# A nanobody against a PepSY domain-containing protein

The target, a PepSY domain-containing protein: MKTLTTLLAALTMVMATCVTQARGIDPQEVLRLSDAGTLQTSERLDAKALSKHPGASIIGTQLKNIYGRYVYNVELRDAQDIEWVLELDAATGQVYRNHQDN

The starting nanobody, numbered sequentially along its chain: QVQLQESGGGLVQAGGSLRLSCAASGRTSSIAAMGWFRQAPGKEREFVAAINTNTGSTNYADSVKGRFTISRDNAKNTVYLQMNSLKPEDTAVYYCAALSISGGGSFSIYWGQGTQVTVSS

Structure prediction before any mutation:
């Protein structure tokens, strides 16, 4: 009884934590910034990330707000099964971070 | 895909009011925000107002604060722009926009075809 209840509670807290991290963006602010060319599209940001690791595929993306700056996080897996984490400025496409994760 | 249909535009005297509506259809479950933009002749399209479809949080262009109010129907998928104290400089085509965020963080913006608002002096 005790262990099963504890596992369900822990699973619930993990799910809530993930939702809270996803709520770090302000969609109404993203919408405000997107029209004037202030943010690049996800398609352009994906293409920029893939250009850094030819032959890789995207395994995850996330738009983040870091102290008022929108950062596009991309996880890639290349043909050698190496995983890469890139962080791009969502407005300019500038690559802030590009490093091996495994 | 998401389709947006605006309505409620028209001709109004300065100082008057209009209410714009925008109904979203299609794959609406991924819509995270909706808003309004406007484009006057010879000018670039500019932001007017936006609303978070989950929390109800809003933002407004400085030029419309205190005069315009964005709101959302509880049935969801429809947003309104109440425009009060209208000025001739508010004359523009008003476009509804929707931000869709899919799983994994990819995002897209969908646009309506626009509705004309004309404010006469």
């Amino acid at each position: 009884m005790k262990t099963l209840t504890t596992l369900l509670a822990a699973l619930t807290m993990v799910m809530a934590t993930c939702v809270t991290q996803a709520r770090g963006i302000d969609p109404q602010e993203v919408l405000r910034l997107s029209d004037a060319g202030t943010l690049q599209t996800s398609e352009r940001l994906d293409a920029k990330a893939l250009s850094k690791h030819p032959g890789a595929s995207i395994i995850g993306t996330q738009l983040k707000n870091i102290y008022g700056r929108y950062v596009y996080n991309v996880e890639l897996r290349d043909a050698q099964d190496i995983e890469w984490v890139l962080e791009l400025d969502a407005a300019t496409g500038q690559v802030y971070r590009n490093h091996q994760d495994n | 895909q998401v389709q947006l249909q605006e309505s409620g535009g028209g001709l109004v005297q300065a100082g008057g009011s209009l209410r714009l509506s925008c109904a979203a259809s299609g794959r609406t479950s991924s819509i995270a925000a909706m808003g309004w933009f406007r484009q006057a002749p010879g000018k670039e399209r500019e932001f007017v107002a936006a609303i978070n479809t989950n929390t109800g949080s809003t933002n407004y262009a400085d030029s419309v604060k205190g005069r315009f109010t964005i709101s959302r129907d509880n049935a969801k998928n429809t947003v309104y722009l109440q425009m009060n104290s209208l000025k001739p400089e508010d004359t523009a085509v008003y476009y509804c926009a929707a931000l869709s965020i899919s799983g994994g963080g990819s995002f897209s913006i969908y646009w309506g075809q626009g509705t004309q608002v004309t404010v006469s002096s």

All structures and binding outcomes here are computed, and none has been measured.

## CDR3 and its neighbours

Trial 1, p.Met34Ala/p.Ile101Met, makes the modelled interaction stronger. In CDR3, Ile101 only grazes target Ile25 and Pro27, whereas the longer, flexible methionine packs against Pro27. CDR1 position 34 stays at the fringe of target Leu31, and binder Gly104 loses a hydrogen bond to target Thr61. The new packing may explain the gain, though neither replacement is tested alone. Both enter the incumbent.

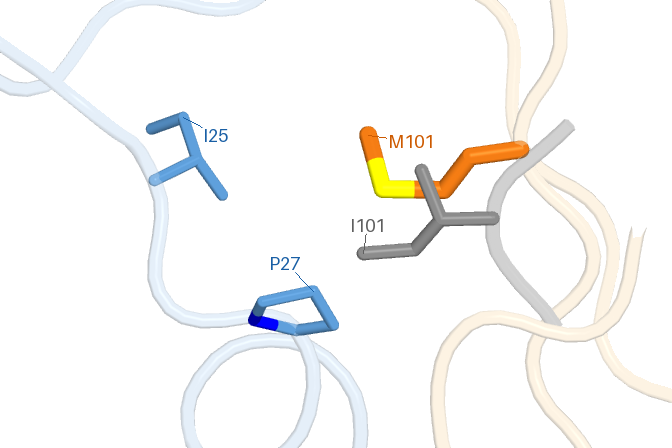
The p.Ile101Met replacement beside target Ile25 and Pro27, with the old side chain gray, the new one orange and target residues blue. The close-ups each come from a single predicted structure, whose polar contacts are dashed; the text counts only contacts that most of the models share.

With p.Asn52Asp/p.Gly105Leu/p.Ser106Val in trial 2, the modelled interaction becomes much weaker. No reliable pose emerges, so only the old contacts offer clues. CDR2 Asn52 hydrogen-bonds to target Gln28, and the backbone of CDR3 Ser106 to target Thr61. Bulkier residues at 105 and 106 may distort the loop.

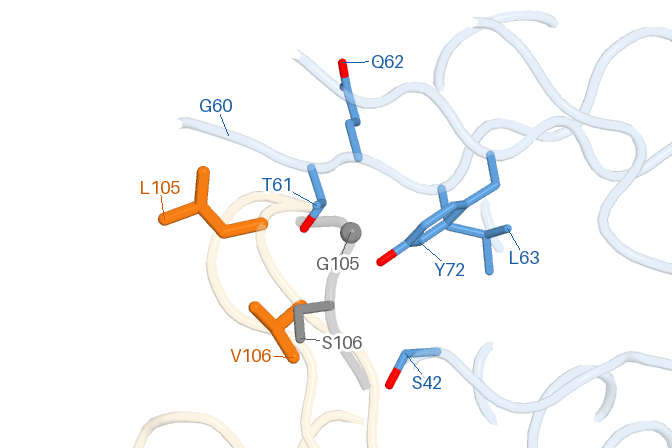
The p.Gly105Leu/p.Ser106Val replacements near target Thr61, Gln62, Leu63 and Tyr72.

Trial 3, p.Ser57His/p.Asn59Arg/p.Phe107Leu, also weakens the modelled interaction sharply, leaving its geometry uncertain. In the incumbent, Ser57 skims target Gln28, Asn59 hydrogen-bonds to target Glu29, and Phe107 rests on target Thr41 and Leu63. Leucine keeps the hydrophobicity but perhaps lacks the ring's reach.

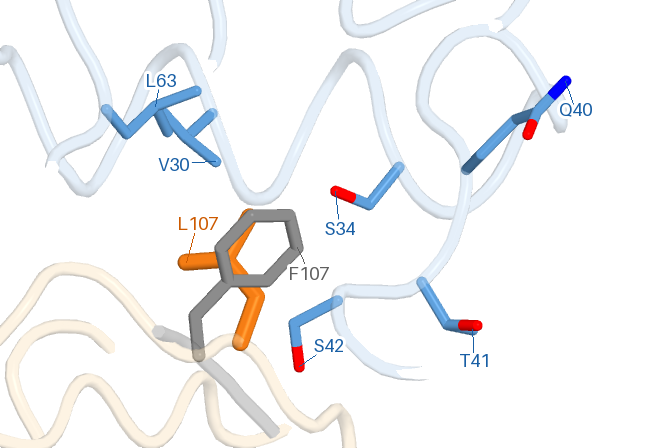
The p.Phe107Leu replacement among target Val30, Thr41, Ser42 and Leu63.

## CDR2 and target Gln28

In trial 4, p.Asn52Phe/p.Gly103Ala, the modelled interaction is far weaker and the binder cannot be placed reliably. Phenylalanine cannot reproduce Asn52's hydrogen bond to target Gln28. Gly103 has no steady contact, but its flexibility could matter to CDR3.

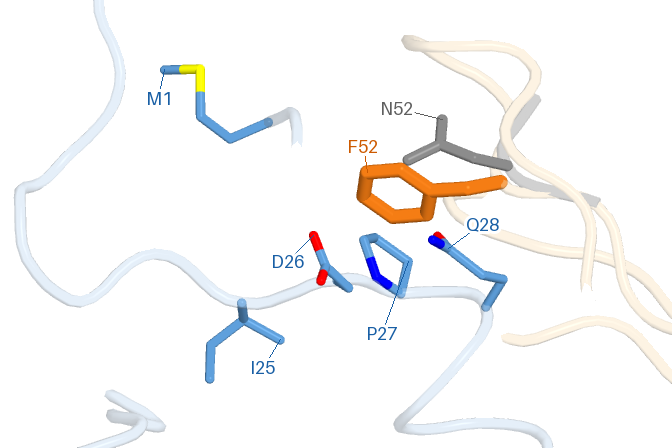
The p.Asn52Phe replacement, overlaid on the incumbent's pose, near target Asp26, Pro27 and Gln28.

Trial 5 introduces p.Asn59Tyr/p.Ala97Trp and greatly weakens the modelled interaction. Large rings replace the asparagine bonded to target Glu29 and a small CDR3 residue near target Leu31. Crowding is plausible, but there is no dependable pose to check.

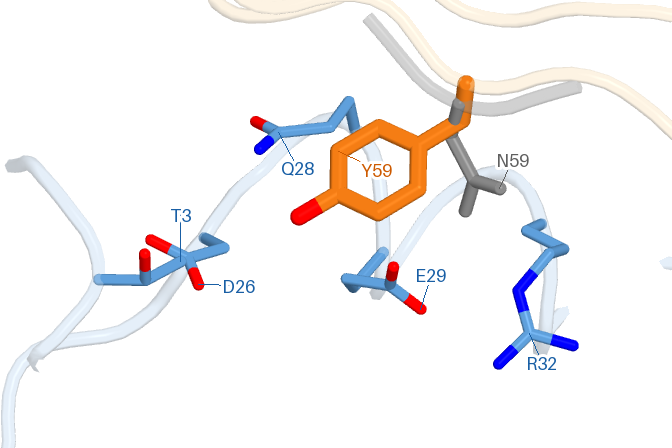
The p.Asn59Tyr replacement, overlaid on the incumbent's pose, near target Gln28, Glu29 and Arg32.

Trial 6, p.Ile51Tyr/p.Thr55Leu, leaves the modelled interaction essentially unchanged. Position 51 still just brushes target Gln28, and 55 makes no lasting contact. Binder Asn52 and Asn59 lose their hydrogen bonds, while Ser57 and the Ala50 backbone gain bonds to target Gln28, and Phe107 picks up target Val30. These exchanges apparently balance, and the incumbent stays.

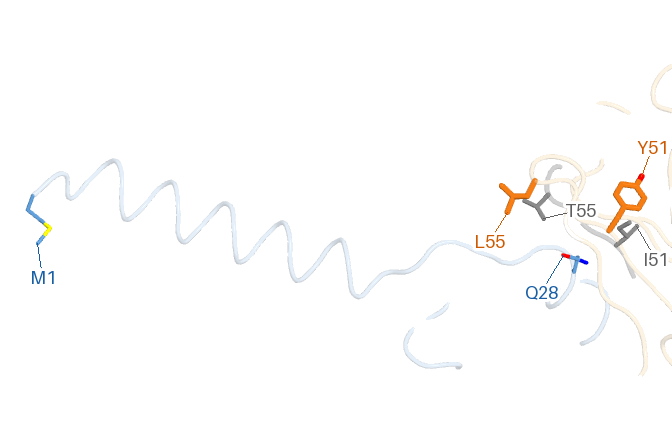
The p.Ile51Tyr/p.Thr55Leu replacements with target Met1 and Gln28.

## The helix face at target Pro27, Val30 and Leu31

The p.Ala32Ile/p.Gly35Pro/p.Leu99Phe combination of trial 7 yields a far weaker modelled interaction, with no trustworthy pose. CDR1 Ala32 normally sits against target Pro27, and CDR3 Leu99 covers target Pro27, Val30 and Leu31. Larger side chains may overfill this patch, while proline at 35 could strain the binder's backbone.

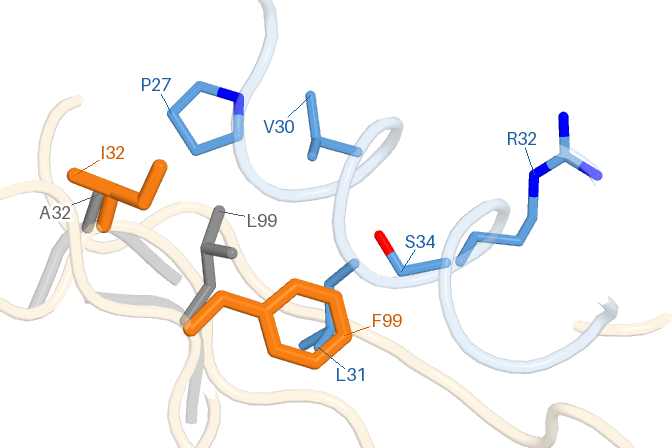
The p.Leu99Phe/p.Ala32Ile replacements, overlaid on the incumbent's pose, beside target Pro27, Val30 and Leu31.

Trial 8, p.Ala32Ser/p.Ser57Gln/p.Leu99Gln, makes the modelled interaction much weaker too. The pose is unresolved, but serine and glutamine at 32 and 99 would bring polar groups onto that same hydrophobic patch, probably shedding water without finding replacement partners.

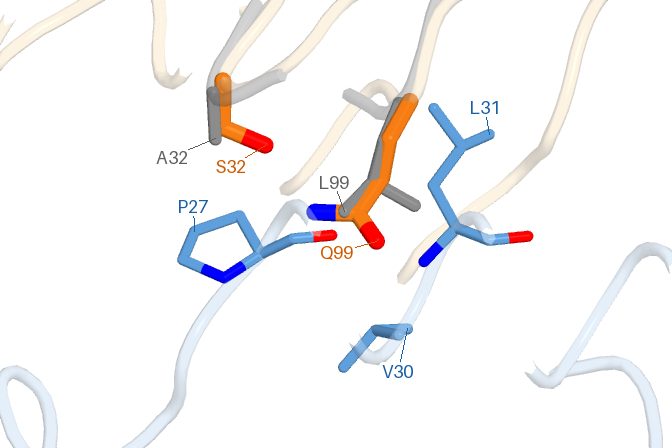
The p.Leu99Gln/p.Ala32Ser replacements beside target Pro27, Val30 and Leu31.

For trial 9, p.Ala32Ile/p.Ser57Asn/p.Gly105Lys, the modelled interaction weakens severely and no clear pose forms. Isoleucine again replaces the small residue against target Pro27, and a long, charged lysine replaces the glycine skirting target residues 61 to 63. Either could disturb the fit.

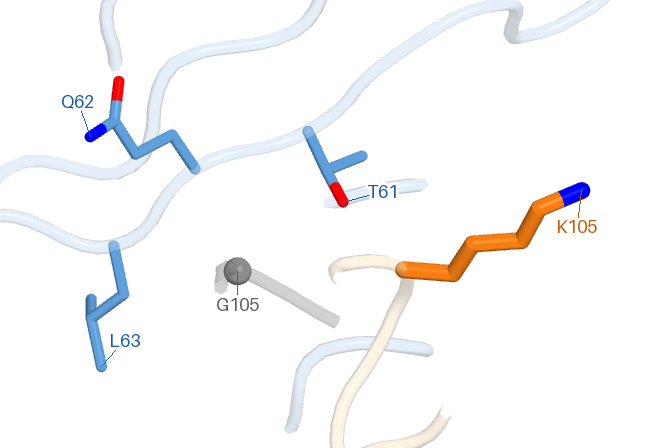
The p.Gly105Lys replacement, overlaid on the incumbent's pose, near target Thr61, Gln62 and Leu63.

Trial 10, p.Leu99Met/p.Gly104Phe, gives a weaker modelled interaction, again of uncertain geometry. Methionine is hydrophobic but may match the target helix less well than branched leucine. Alternatively, a ring at 104 may hinder the loop's approach to target Gln62 and Leu63.

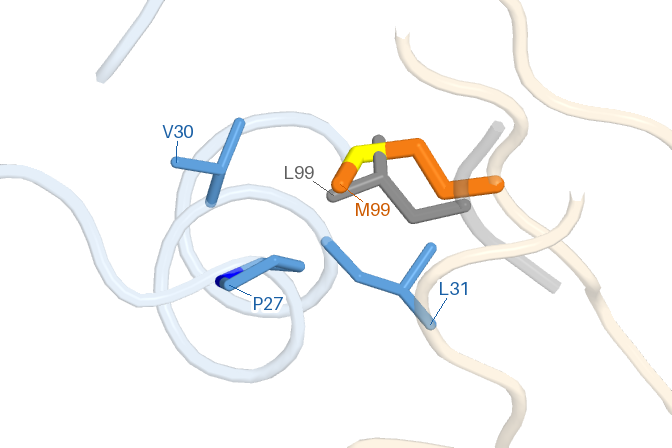
The p.Leu99Met replacement against target Pro27, Val30 and Leu31.

## CDR3 between the target's helices and strand

The modelled interaction weakens in trial 11, with p.Gly104Lys/p.Ser106Asp/p.Phe107His, and no pose is convincing. Charges enter the loop beside target Thr61 and Gln62, while a smaller, more polar ring may substitute poorly for Phe107 against target Leu63.

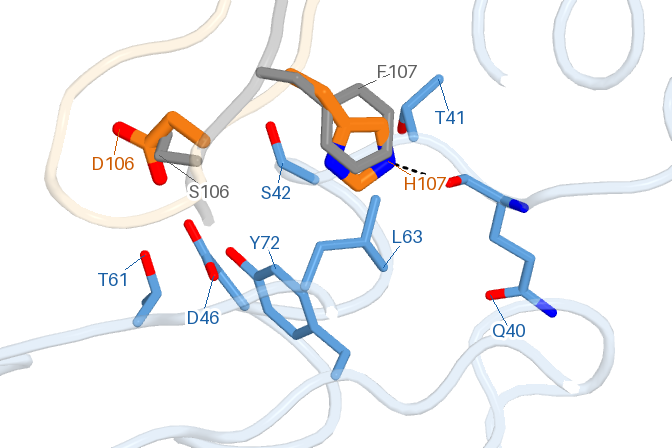
The p.Phe107His/p.Ser106Asp replacements near target Thr41, Ser42, Thr61 and Leu63.

Trial 12, p.Ala97Tyr/p.Gly105Asn/p.Ser106Lys, likewise weakens the modelled interaction without settling on a pose. All three residues grow, although the originals touch the target only lightly or through Ser106's backbone bond to target Thr61. Their small size may be what matters.

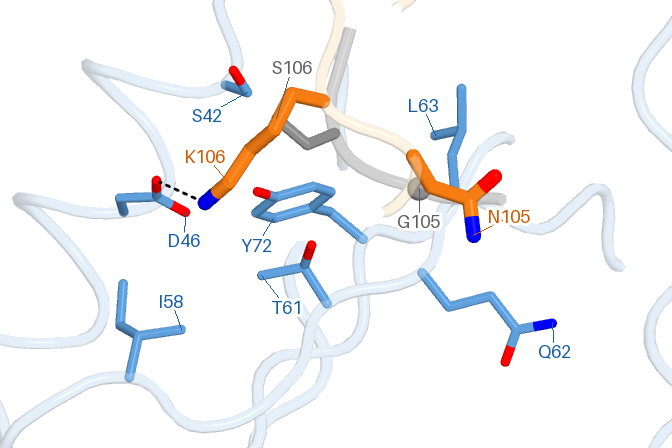
The p.Gly105Asn/p.Ser106Lys replacements near target Thr61, Gln62, Leu63 and Tyr72.

With p.Asn52Asp/p.Gly105Leu/p.Phe107Arg, trial 13 produces a weaker modelled interaction. Here a pose survives. Asp52 trades the hydrogen bond to target Gln28 for packing on target Pro27, and Leu105 makes only glancing contacts. Arg107 loses phenylalanine's packing and the backbone bond to target Ser42, suggesting that a flexible, charged side chain seats poorly here. Binder Gly104 regains its bond to target Thr61, but Ala33 and Leu99 loosen their hold on the helix.

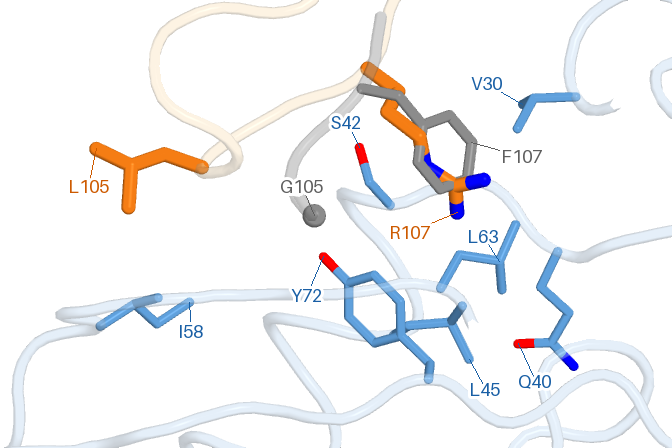
The p.Phe107Arg/p.Gly105Leu replacements among target Val30, Ser42, Ile58, Leu63 and Tyr72.

Trial 14, p.Ala34Val/p.Ile51Pro/p.Phe107Tyr, makes the modelled interaction far stronger. The pose shifts, and Tyr107 packs on target Val30, Leu63 and Tyr72, keeps the backbone bond to target Ser42, and adds a hydrogen bond to the backbone of target Gln40. Tyrosine seems suited to a hydrophobic pocket with a polar rim, offering both a ring and a hydroxyl.

Val34 remains peripheral, while Pro51 gains a backbone bond to target Gln28. Binder Asn52 releases that glutamine, and Asn59 switches to it from target Glu29. Binder Met101 now reaches target Leu63, and framework Arg72 meets target Met13. The credit cannot be divided among the three replacements, which all pass into the new incumbent.

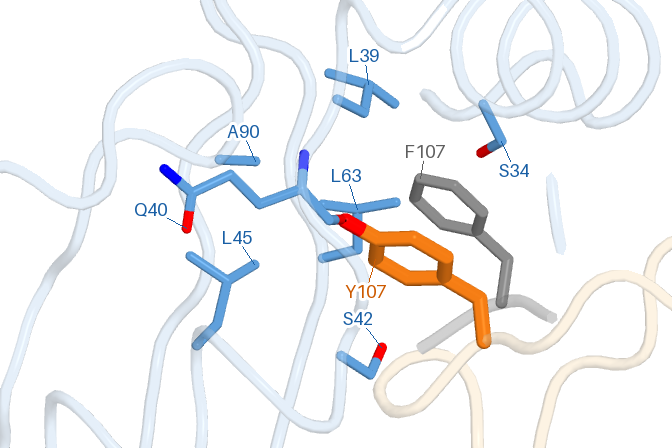
The p.Phe107Tyr replacement, with the old binder overlaid on the new pose, near target Gln40, Ser42 and Leu63.

In trial 15, p.Ser106Leu/p.Tyr107Arg, the modelled interaction becomes much weaker and loses its defined pose. Arginine would put a charge where the tyrosine ring meets target Val30, Leu63 and Tyr72, and leucine may disturb the neighbouring backbone bond to target Thr61.

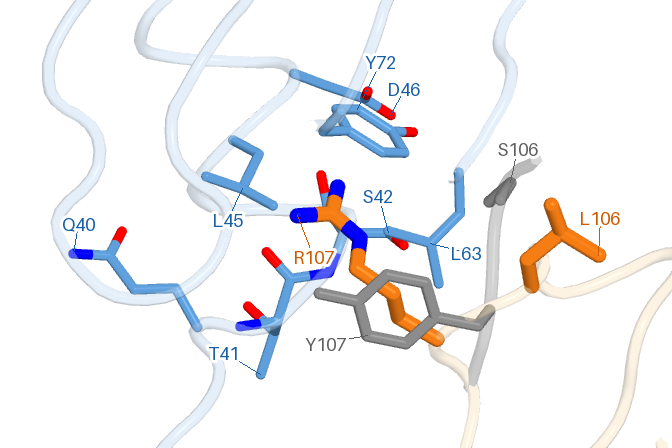
The p.Tyr107Arg/p.Ser106Leu replacements, overlaid on the incumbent's pose, near target Gln40, Ser42, Leu63 and Tyr72.

Trial 16, p.Ser106Leu/p.Tyr107Arg/p.Ile109Leu, is also far weaker than the incumbent in its modelled interaction, with no secure pose. Ile109 packs on target Leu31, but the other two replacements already suffice for such a loss, so little can be said about leucine here.

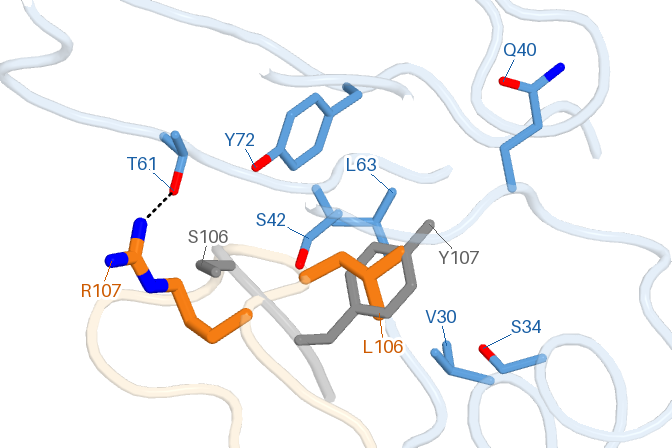
The p.Tyr107Arg/p.Ser106Leu replacements among target Val30, Gln40, Thr61, Leu63 and Tyr72.

After p.Asn52Leu/p.Tyr107Ala in trial 17, the modelled interaction weakens greatly and the binder's placement is uncertain. Asn52 by now only grazes target Gln28, so the likelier cause is alanine, which would leave the tyrosine's pocket empty.

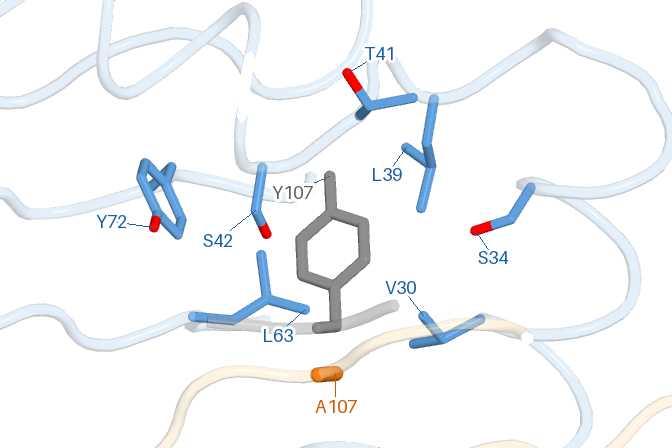
The p.Tyr107Ala replacement, overlaid on the incumbent's pose, near target Val30, Leu63 and Tyr72.

Trial 18, p.Gly35Asn/p.Gly104Asp, weakens the modelled interaction. Locally, contacts improve: Asn35 packs on target Leu31, and Asp104 packs against and hydrogen-bonds to target Gln62 while keeping glycine's backbone pairing with target Leu63. Tyr107 also gains packing. However, binder Asn59, Arg72 and Gly103 lose their contacts with target Gln28, Met13 and Arg23, respectively. Those losses, or the cost of burying polar groups, may outweigh the gains.

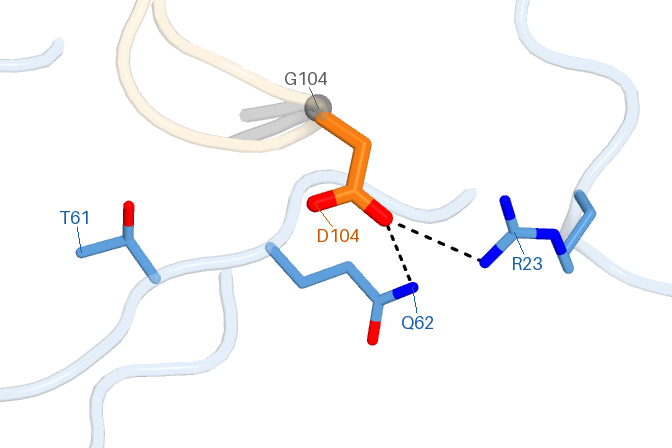
The p.Gly104Asp replacement near target Arg23, Thr61 and Gln62.

## The whole interface

The best design comes from trial 14 and differs from the start by p.Met34Val/p.Ile51Pro/p.Ile101Met/p.Phe107Tyr. Its modelled interaction is far stronger than the starting nanobody's, although the predicted interface is only moderately confident.

Its sequence: QVQLQESGGGLVQAGGSLRLSCAASGRTSSIAAVGWFRQAPGKEREFVAAPNTNTGSTNYADSVKGRFTISRDNAKNTVYLQMNSLKPEDTAVYYCAALSMSGGGSYSIYWGQGTQVTVSS

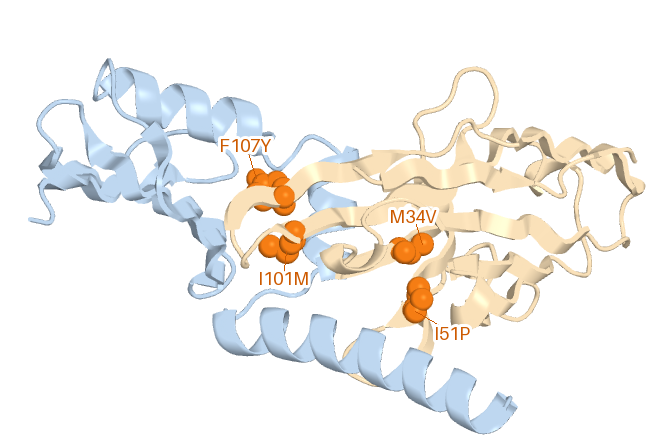
The final complex, with the target pale blue, the binder pale orange and side chains that differ from the start as orange spheres.

The predictions favor hydrophobic cover for the target helix carrying Pro27, Val30 and Leu31: small alanines at binder positions 32 and 33, leucine at 99, isoleucine at 109, and methionine at 101 reaching target Ile25 and Leu63. At 107 they favor tyrosine, with its ring against target Val30, Leu63 and Tyr72 and a hydrogen bond to the target's Gln40 backbone.

Polar contacts surround this core. Binder Pro51 and Asn59 engage target Gln28, while Gly103, Gly104 and Ser106 bond through their backbones to target Arg23, Leu63 and Thr61. Framework Phe37, Phe47 and Trp111 pack along the helix, and binder Arg45 forms a salt bridge with target Asp35, though these framework positions are never varied.

The predictions disfavor designs that enlarge binder residues 97 or 103 to 106, put bulky or polar groups at 32 and 99, or place a small, aliphatic or basic residue at 107. Because replacements always come in groups, these preferences are inferences from combinations.